A glutamate on a beta strand marks this site, with a tyrosine and two arginines for company and short, glycine-rich stretches nearby. The target is a cupin domain-containing protein from Halomicrobium, possibly just one domain of it, and the binder is a 115-residue nanobody. All structures and effects on binding described here come from computer prediction, not from experiments.

Target sequence: MSEPLVRSASEIEYETVDAAEGLEKGVLLNEDHGAPNVAIRRFTLAAGGEVPRHTNEIEHEQHVLAGEYTVGIEGEEYEVEAGDSIHVPAGATHWYENDGDERAAFLCAVPTGDDSIELVDDE

Starting nanobody: EVQLVESGGGLVQTGDSLRLSCAASGSISSTADMAWFRQAPGKQRELVARVFSSGKTKYADFAKVRFTISRDTAKQTVYLQMSSLRPEDTAVYYCAVDWNGGEYWGQGTQVTVSS

Predicted complex (target, then binder):
């Protein structure tokens, strides 16, 4: 049985995601913190930022915390804003774009384990 | 606390060039983006250009040909090289620094382009 843990916001280290522009990732909880099945990450996407088309082998469940942006999933585009939730199926091609003037933020819950990104070159 | 100081604005004539600079005092994150915005009288503030921590840039359509953004990470400084200036470029130009930990703005520098 893993031990209970509370992490303060100030403990979270953020870093850029190399495959994207303006995307920062903070791991809130994962295996390193004793979470056996689910990892939670918080992302921010700068104004003018973008994440190119890519796939992941695992599903991503997301909830928008702040701002608004566009998410593309398998050829359809969705404008999302704070309070919205997004299901990205495993293997689905998706991308993100923040054409607004303010930074956006979202939570992303995934199964623990390998969350490899595979870029999709179809432009 | 991060403070931003813009310089390089002024009164110029149509066709002239100007170089704006903005230095950040205090520590900014290595993930920080730096940007220039402008606001003309009676209009909403609009993005001119952004340079990400990676060095990649993004420009507003009106700026793509005539303006160049660059940064010096060691000096925490962002530049905007403006060429072929036109009267419609007259505005207060603001420097901005932004990352997960905060958003900071300069006080702005006036650029006036006479016909």
């Amino acid at each position: 049985m893993s031990e209970p843990l509370v992490r303060s916001a100030s403990e979270i280290e953020y870093e850029t995601v190399d495959a994207a522009e303006g995307l920062e990732k903070g791991v809130l909880l994962n295996e390193d913190h004793g979470a056996p099945n689910v990892a939670i990450r918080r992302f921010t996407l700068a104004a003018g930022g973008e994440v190119p088309r890519h796939t992941n082998e695992i599903e991503h469940e997301q909830h928008v915390l702040a701002g608004e942006y566009t998410v593309g999933i398998e050829g359809e585009e969705y404008e999302v804003e704070a309070g919205d939730s997004i299901h990205v199926p495993a293997g689905a091609t998706h991308w993100y774009e923040n054409d607004g003037d303010e930074r956006a933020a979202f939570l992303c819950a995934v199964p623990t384990g390998d969350d490899s990104i595979e870029l999709v070159d179809d432009e | 606390e991060v403070q931003l100081v813009e310089s390089g604005g002024g009164l110029v004539q149509t066709g002239d060039s100007l170089r704006l600079s903005c230095a950040a005092s205090g520590s900014i994150s290595s993930t920080a983006d730096m940007a220039w915005f402008r606001q003309a009288p009676g209009k909403q503030r609009e993005l001119v250009a952004r340079v990400f921590s990676s060095g990649k840039t993004k420009y507003a359509d009106f700026a793509k040909v005539r303006f160049t953004i660059s940064r010096d990470t060691a000096k925490q400084t962002v530049y905007l090289q403006m060429s072929s200036l036109r009267p419609e470029d007259t505005a207060v130009y603001y420097c901005a620094v932004d990352w997960n930990g905060g958003e900071y703005w300069g006080q702005g520098t006036q650029v006036t382009v006479s016909s």

Numbering runs sequentially along each chain, not by an antibody scheme. That glutamate is the target's Glu24, initially met by Thr31 of the binder's CDR1 and Asn100 of its CDR3. In CDR2, Phe52 lies against target Glu21, Gly22, Gly48 and Gly49. Binder Lys56 and Lys58 form salt bridges with target Glu50 and Asp99, while binder Asp33 and Asp98 pair with target Arg103.

Changing the binder's arginine 50 to serine, phenylalanine 52 to asparagine and asparagine 100 to tyrosine puts the first variant far behind the start in the prediction. Arg50 hydrogen-bonds to the backbone of target Ala47, Phe52 covers the glycines, and Asn100 bonds to target Glu24 and Arg42. The variant has no reliable pose, so its new contacts cannot be read. The smaller CDR2 residues may leave too little surface against the target.

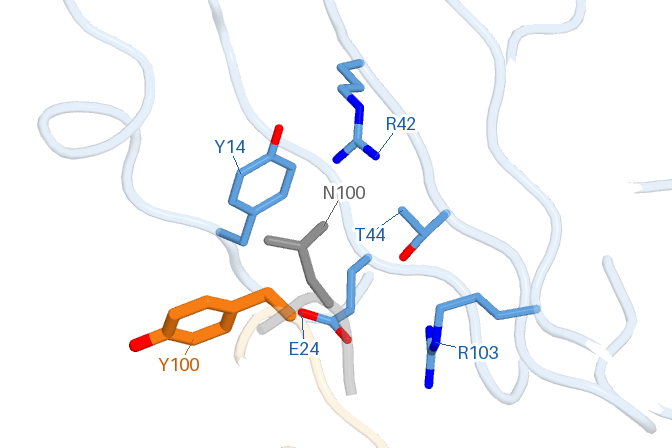
Asparagine 100 to tyrosine on the earlier pose near target Tyr14, Glu24 and Arg42, with the old side chain gray, the new one orange and the target blue. In every panel, a dashed line is a polar contact in that particular model; the text follows the consensus of the predictions, so the two can differ.

With serine 54 to arginine and asparagine 100 to threonine, predicted affinity rises. Position 54 trades a hydrogen bond to target Glu21 for a salt bridge and backbone bond with Asp18. Thr100 gives up target Arg42 but keeps Tyr14 and Glu24, and now packs against and bonds to Thr44, as suits a side chain bearing both methyl and hydroxyl groups. Either change could be responsible, and both carry forward.

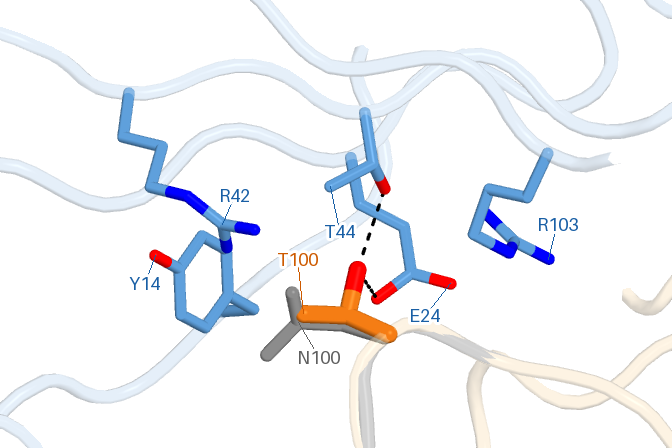
Asparagine 100 to threonine beside target Tyr14, Glu24, Arg42 and Thr44.

A variant with aspartate 33 to glutamine and lysine 58 to tyrosine is predicted to bind far more weakly than the best design so far. Asp33 pairs with target Arg103, and Lys58 touches Gly48 and bonds to its backbone. Both replacements remove a charge, which may explain why no dependable pose emerges.

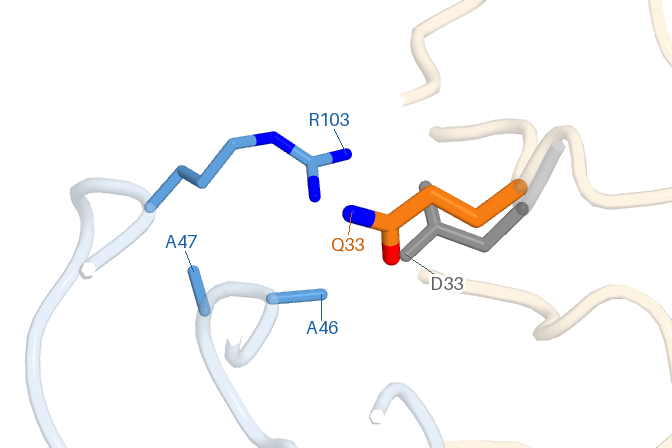
Aspartate 33 to glutamine near target Ala46, Ala47 and Arg103.

Serine 29 to proline, alanine 32 to proline and threonine 100 to arginine together come out ahead in the prediction, and all three are kept. The nanobody shifts on the target. Arg100 retains only the backbone hydrogen bond to Glu24, and binder Thr31 loses its contacts with Glu15 and Thr16 and its bond to Glu24. In exchange, framework residues Phe37 and Leu47 settle against target Ala47, and Leu47 makes a backbone bond to target Asp101. Positions 29 and 32 make no steady contact before or after, so the prolines may act by shaping CDR1, though no change is isolated.

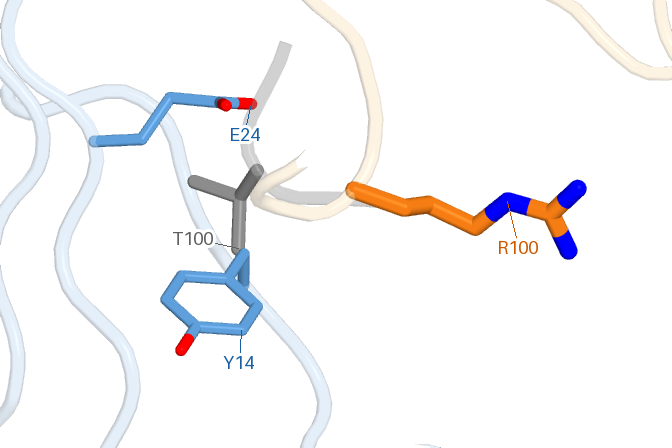
Threonine 100 to arginine near target Tyr14 and Glu24, with the old binder laid onto the new pose.

Predicted affinity falls steeply with arginine 50 to tyrosine and arginine 100 to tyrosine. Arg50 now rests on target Ala46 while bonding to the Ala47 backbone, and Arg100 makes its backbone bond to Glu24. The variant cannot be placed with confidence. A rigid ring may be unable to imitate the flexible reach of Arg50.

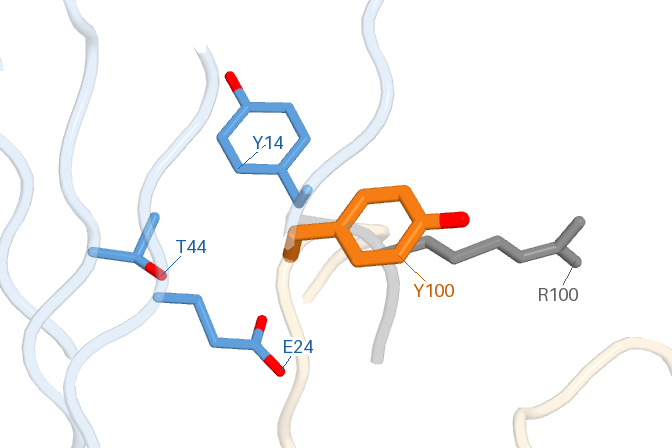
Arginine 100 to tyrosine near target Tyr14, Glu24 and Thr44.

Phenylalanine 52 to tyrosine with arginine 54 to lysine comes out far behind in the prediction, although a pose survives. Tyr52 still lies on target Glu21 and Gly22, but hydrogen-bonds to the Gly48 and Gly49 backbone where phenylalanine packed. Lys54 keeps the backbone bond to target Asp18 but loses arginine's bond to Ala20 and its salt bridge, by now with Glu21. Binder Lys58 also regains a bond to Gly48. New hydrogen bonds need not pay for lost packing and charge pairing, perhaps because polar groups must first shed water.

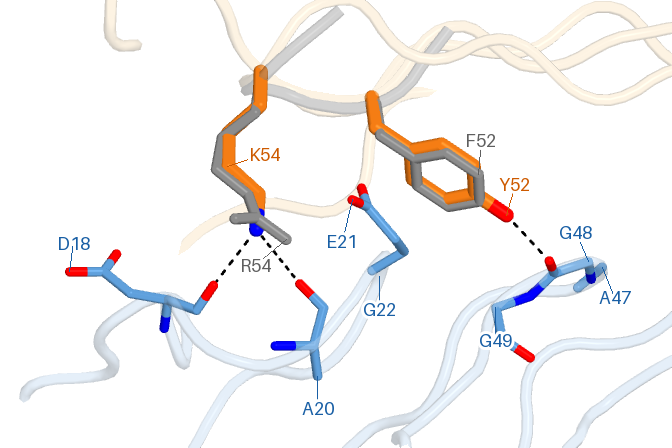
Phenylalanine 52 to tyrosine and arginine 54 to lysine among target Asp18, Glu21, Gly22, Gly48 and Gly49.

The variant combining arginine 54 to serine with tryptophan 99 to phenylalanine is predicted to bind more tightly and becomes the best design so far. Restored Ser54 hydrogen-bonds to target Glu21, replacing arginine's salt bridge and its backbone bonds to Asp18 and Ala20. Either ring at position 99 only grazes Glu24. The contacts do not explain the gain, but they show that a salt bridge at 54 is dispensable.

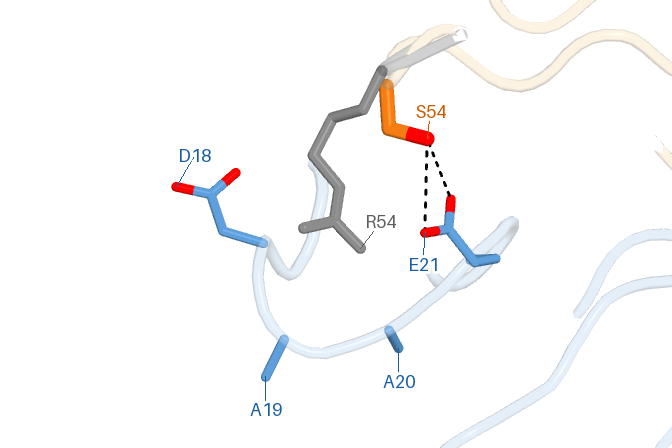
Arginine 54 to serine beside target Asp18, Ala20 and Glu21.

Arginine 50 to lysine, phenylalanine 52 to isoleucine and arginine 100 to tyrosine bring a large fall in predicted affinity. The old residues contact target Ala46 and Ala47, the glycine patch and Glu24, respectively, while the new ones yield no trustworthy pose. Lysine preserves charge and isoleucine preserves hydrophobicity, but neither has the flat shape of the group it replaces, which may matter here.

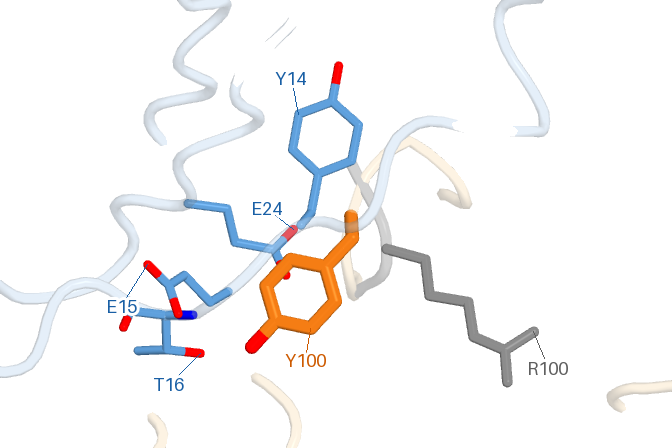
Arginine 100 to tyrosine on the earlier pose, near target Tyr14, Thr16 and Glu24.

Arginine 50 to leucine, serine 54 to lysine and aspartate 98 to asparagine leave the design far behind in the prediction, with its placement uncertain. Leucine has no side-chain donor for the target's Ala47 backbone, and lysine replaces the short Ser54 link to Glu21. Asp98 only brushes target Glu24, Ala46 and Arg103, though its charge could still count near that arginine.

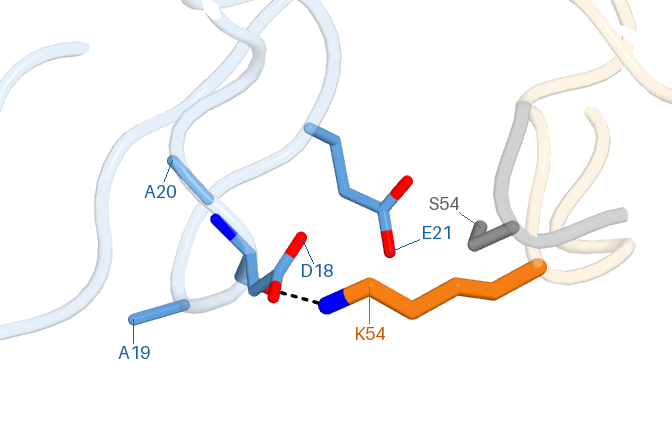
Serine 54 to lysine near target Asp18, Ala20 and Glu21.

Much weaker binding is predicted for serine 54 to asparagine with arginine 100 to glutamate. The old residues bond to target Glu21 and Glu24, and the variant finds no convincing pose. Placing a negative charge near Glu24 plausibly causes repulsion, although the asparagine may contribute too.

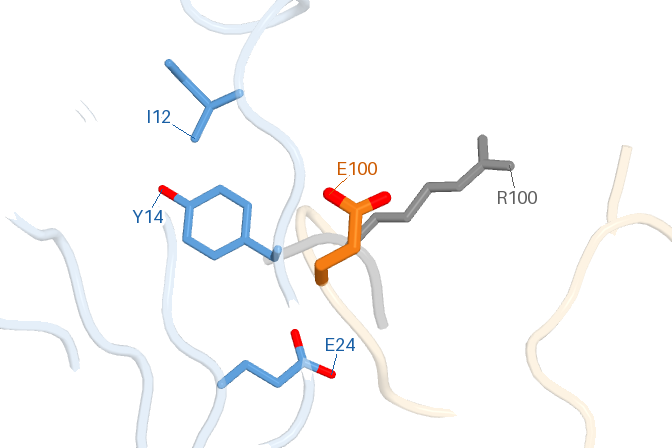
Arginine 100 to glutamate near target Ile12, Tyr14 and Glu24.

With serine 54 to tyrosine and glutamate 103 to tryptophan, predicted affinity drops sharply and the pose becomes unreliable. Ser54 bonds to target Glu21, while the binder's Glu103 lies against the target's Arg103. Both replacements add bulk, and tryptophan also removes a charge that probably complements the arginine.

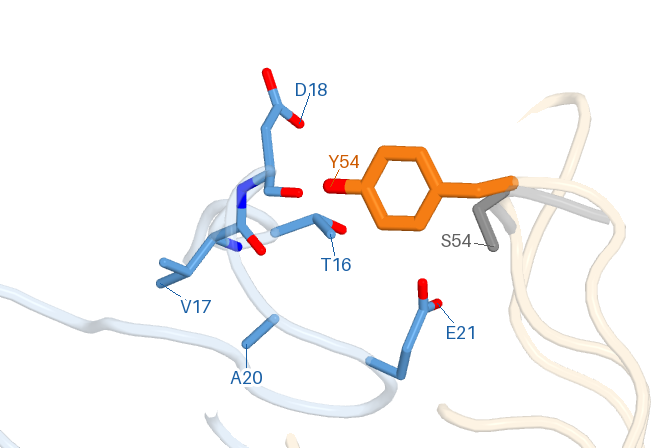
Serine 54 to tyrosine on the earlier pose, near target Asp18, Ala20 and Glu21.

Arginine 50 to phenylalanine paired with phenylalanine 52 to asparagine comes out far behind in the prediction, without a settled pose. Position 50 can no longer donate a side-chain bond to target Ala47, and position 52 has no ring to lay over the glycines. An aromatic residue two places along appears to be no substitute.

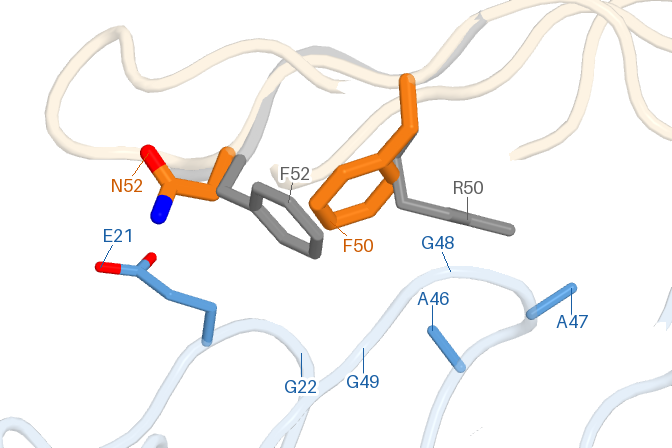
Arginine 50 to phenylalanine and phenylalanine 52 to asparagine on the earlier pose, near target Gly22, Ala47, Gly48 and Gly49.

Serine 54 to tyrosine and arginine 100 to tyrosine give a variant predicted to bind much more weakly. Neither the old bond to target Glu21 nor that to Glu24 can be confirmed, since the docking is uncertain. Both tyrosines have appeared in other unfavorable combinations, but never alone, so crowding at either position remains a conjecture.

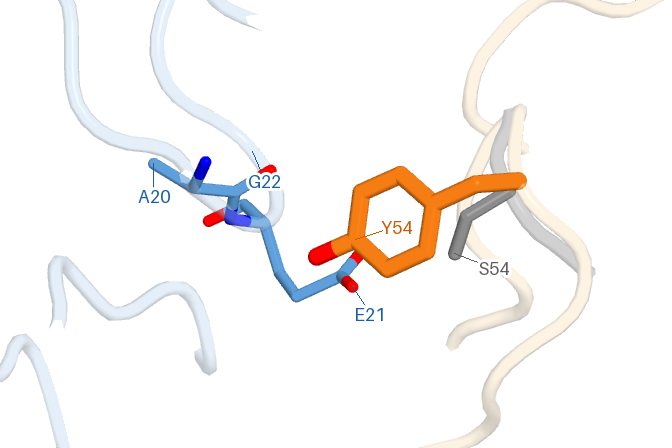
Serine 54 to tyrosine on the earlier pose, beside target Ala20, Glu21 and Gly22.

Predicted affinity falls a long way with phenylalanine 52 to lysine, serine 54 to histidine and glycine 102 to aspartate, and no clear pose remains. Lysine offers a charged chain where a ring covered the target's glycines, and histidine enlarges the partner of Glu21. Gly102 lightly touches target Glu24 and Arg103, so aspartate there might meet repulsion as well as attraction.

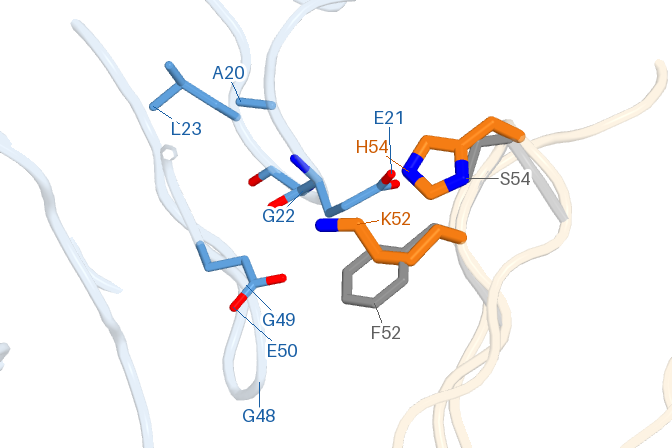
Phenylalanine 52 to lysine and serine 54 to histidine on the earlier pose, near target Glu21, Gly22, Gly48 and Gly49.

Aspartate 98 to glycine with glycine 101 to alanine lands far behind in the prediction. Asp98 makes only glancing contact, whereas the Gly101 backbone bonds to target Glu24, Arg42 and Arg103. No firm pose is found. Even a methyl group may disturb so close an approach, though losing Asp98 could also reshape CDR3.

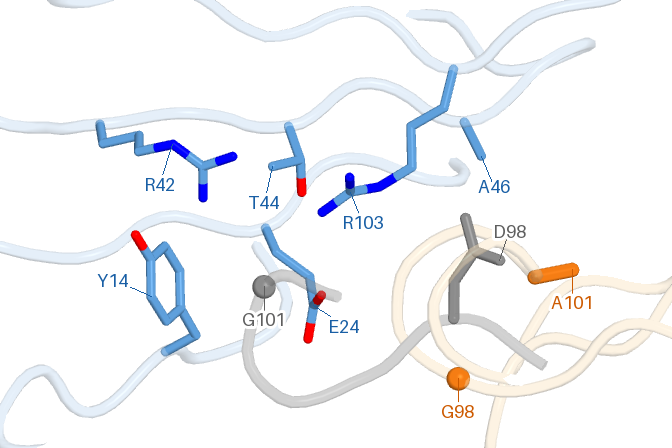
Aspartate 98 to glycine and glycine 101 to alanine on the earlier pose, near target Glu24, Arg42 and Arg103.

The combination of serine 54 to glutamine, aspartate 98 to tyrosine and glycine 101 to leucine is predicted to bind far more weakly, again with no credible pose. Glutamine lengthens the side chain facing target Glu21. The other changes put bulky, uncharged groups by Glu24 and Arg103, where they may obstruct the backbone bonds that Gly101 makes.

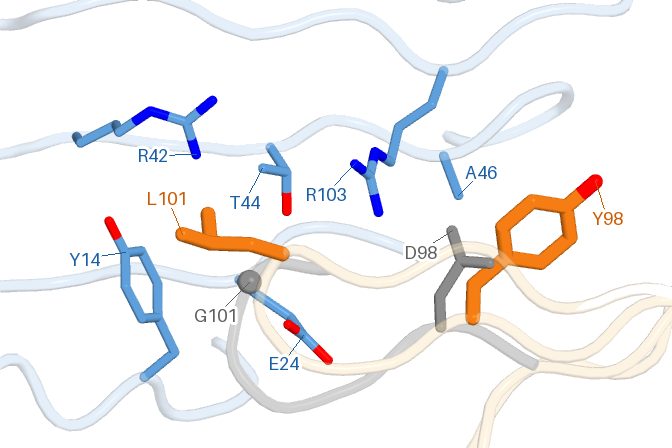
Aspartate 98 to tyrosine and glycine 101 to leucine near target Glu24, Arg42 and Arg103.

Phenylalanine 52 to methionine, serine 53 to threonine and glycine 101 to proline lower predicted affinity greatly and leave the pose unresolved. Methionine lacks the flat face that covers the target's glycines, while Ser53 merely skims Thr16. Proline has no backbone NH and restricts the chain's angles, a likely handicap where the backbone does the binding.

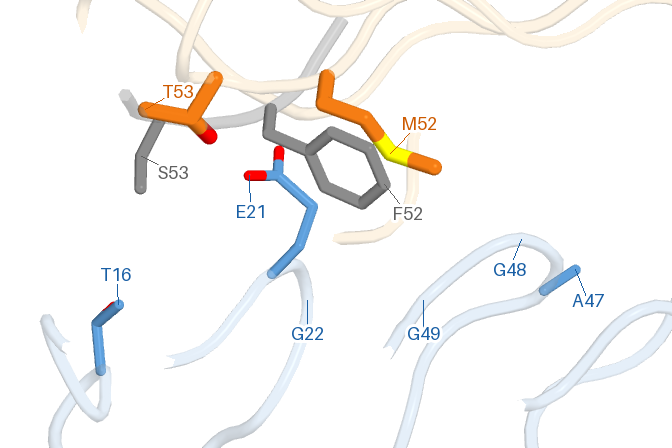
Phenylalanine 52 to methionine and serine 53 to threonine near target Thr16, Gly22, Gly48 and Gly49.

Phenylalanine 99 to tyrosine with arginine 100 to lysine comes out about level in the prediction, and is not carried forward. Tyr99 grazes target Glu24 just as phenylalanine does. Lys100 lightly touches Tyr14 and Glu24, without the earlier backbone bond. These positions seem to tolerate replacements that preserve a ring and a positive charge.

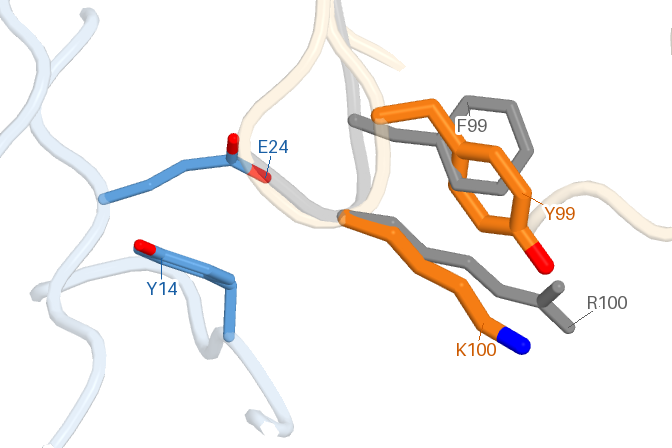
Phenylalanine 99 to tyrosine and arginine 100 to lysine near target Tyr14 and Glu24.

The best design overall is therefore the seventh variant, which differs from the start by serine 29 to proline, alanine 32 to proline, tryptophan 99 to phenylalanine and asparagine 100 to arginine. It is predicted to bind far more tightly than the starting nanobody, with a confidently modelled interface.

Final nanobody: EVQLVESGGGLVQTGDSLRLSCAASGSIPSTPDMAWFRQAPGKQRELVARVFSSGKTKYADFAKVRFTISRDTAKQTVYLQMSSLRPEDTAVYYCAVDFRGGEYWGQGTQVTVSS

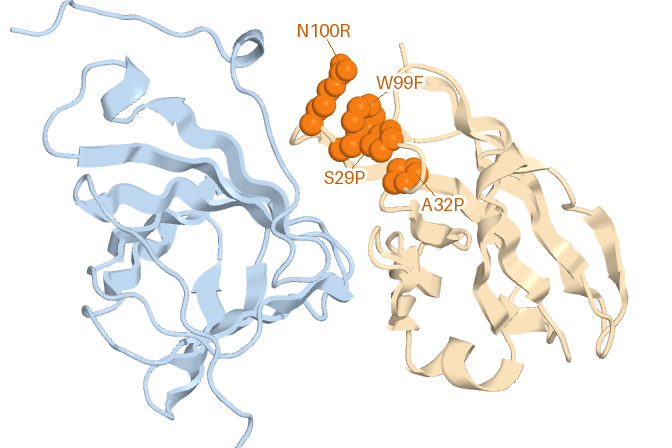
The final complex, with the target pale blue, the binder pale orange and side chains that differ from the start as orange spheres.

The predictions favor a binder that fits closely against this target's exposed backbone and complements the surrounding charges. In CDR2, that means arginine at 50 reaching target Ala46 and Ala47, phenylalanine at 52 lying across Gly22, Gly48 and Gly49, and serine at 54 bonding to Glu21, though arginine is also accommodated there. Binder Lys56 and Lys58 answer target Glu50 and Asp99, while hydrophobic Phe37 and Leu47 cover target Ala47. In CDR3, the favored pattern is a ring at 99, arginine or lysine at 100, glycine at 101 bringing its backbone to target Glu24, Arg42 and Arg103, and glutamate at 103 beside that last arginine. The CDR1 prolines accompany the preferred pose without steady contacts of their own.

Since every variant changes several residues, the warnings rest on recurring patterns and not on isolated effects. The predictions argue against replacing Arg50 or Phe52, even conservatively, adding any side chain at 101, removing Asp98, putting tyrosine at 54 or 100, or bringing a negative charge toward the target's Glu24.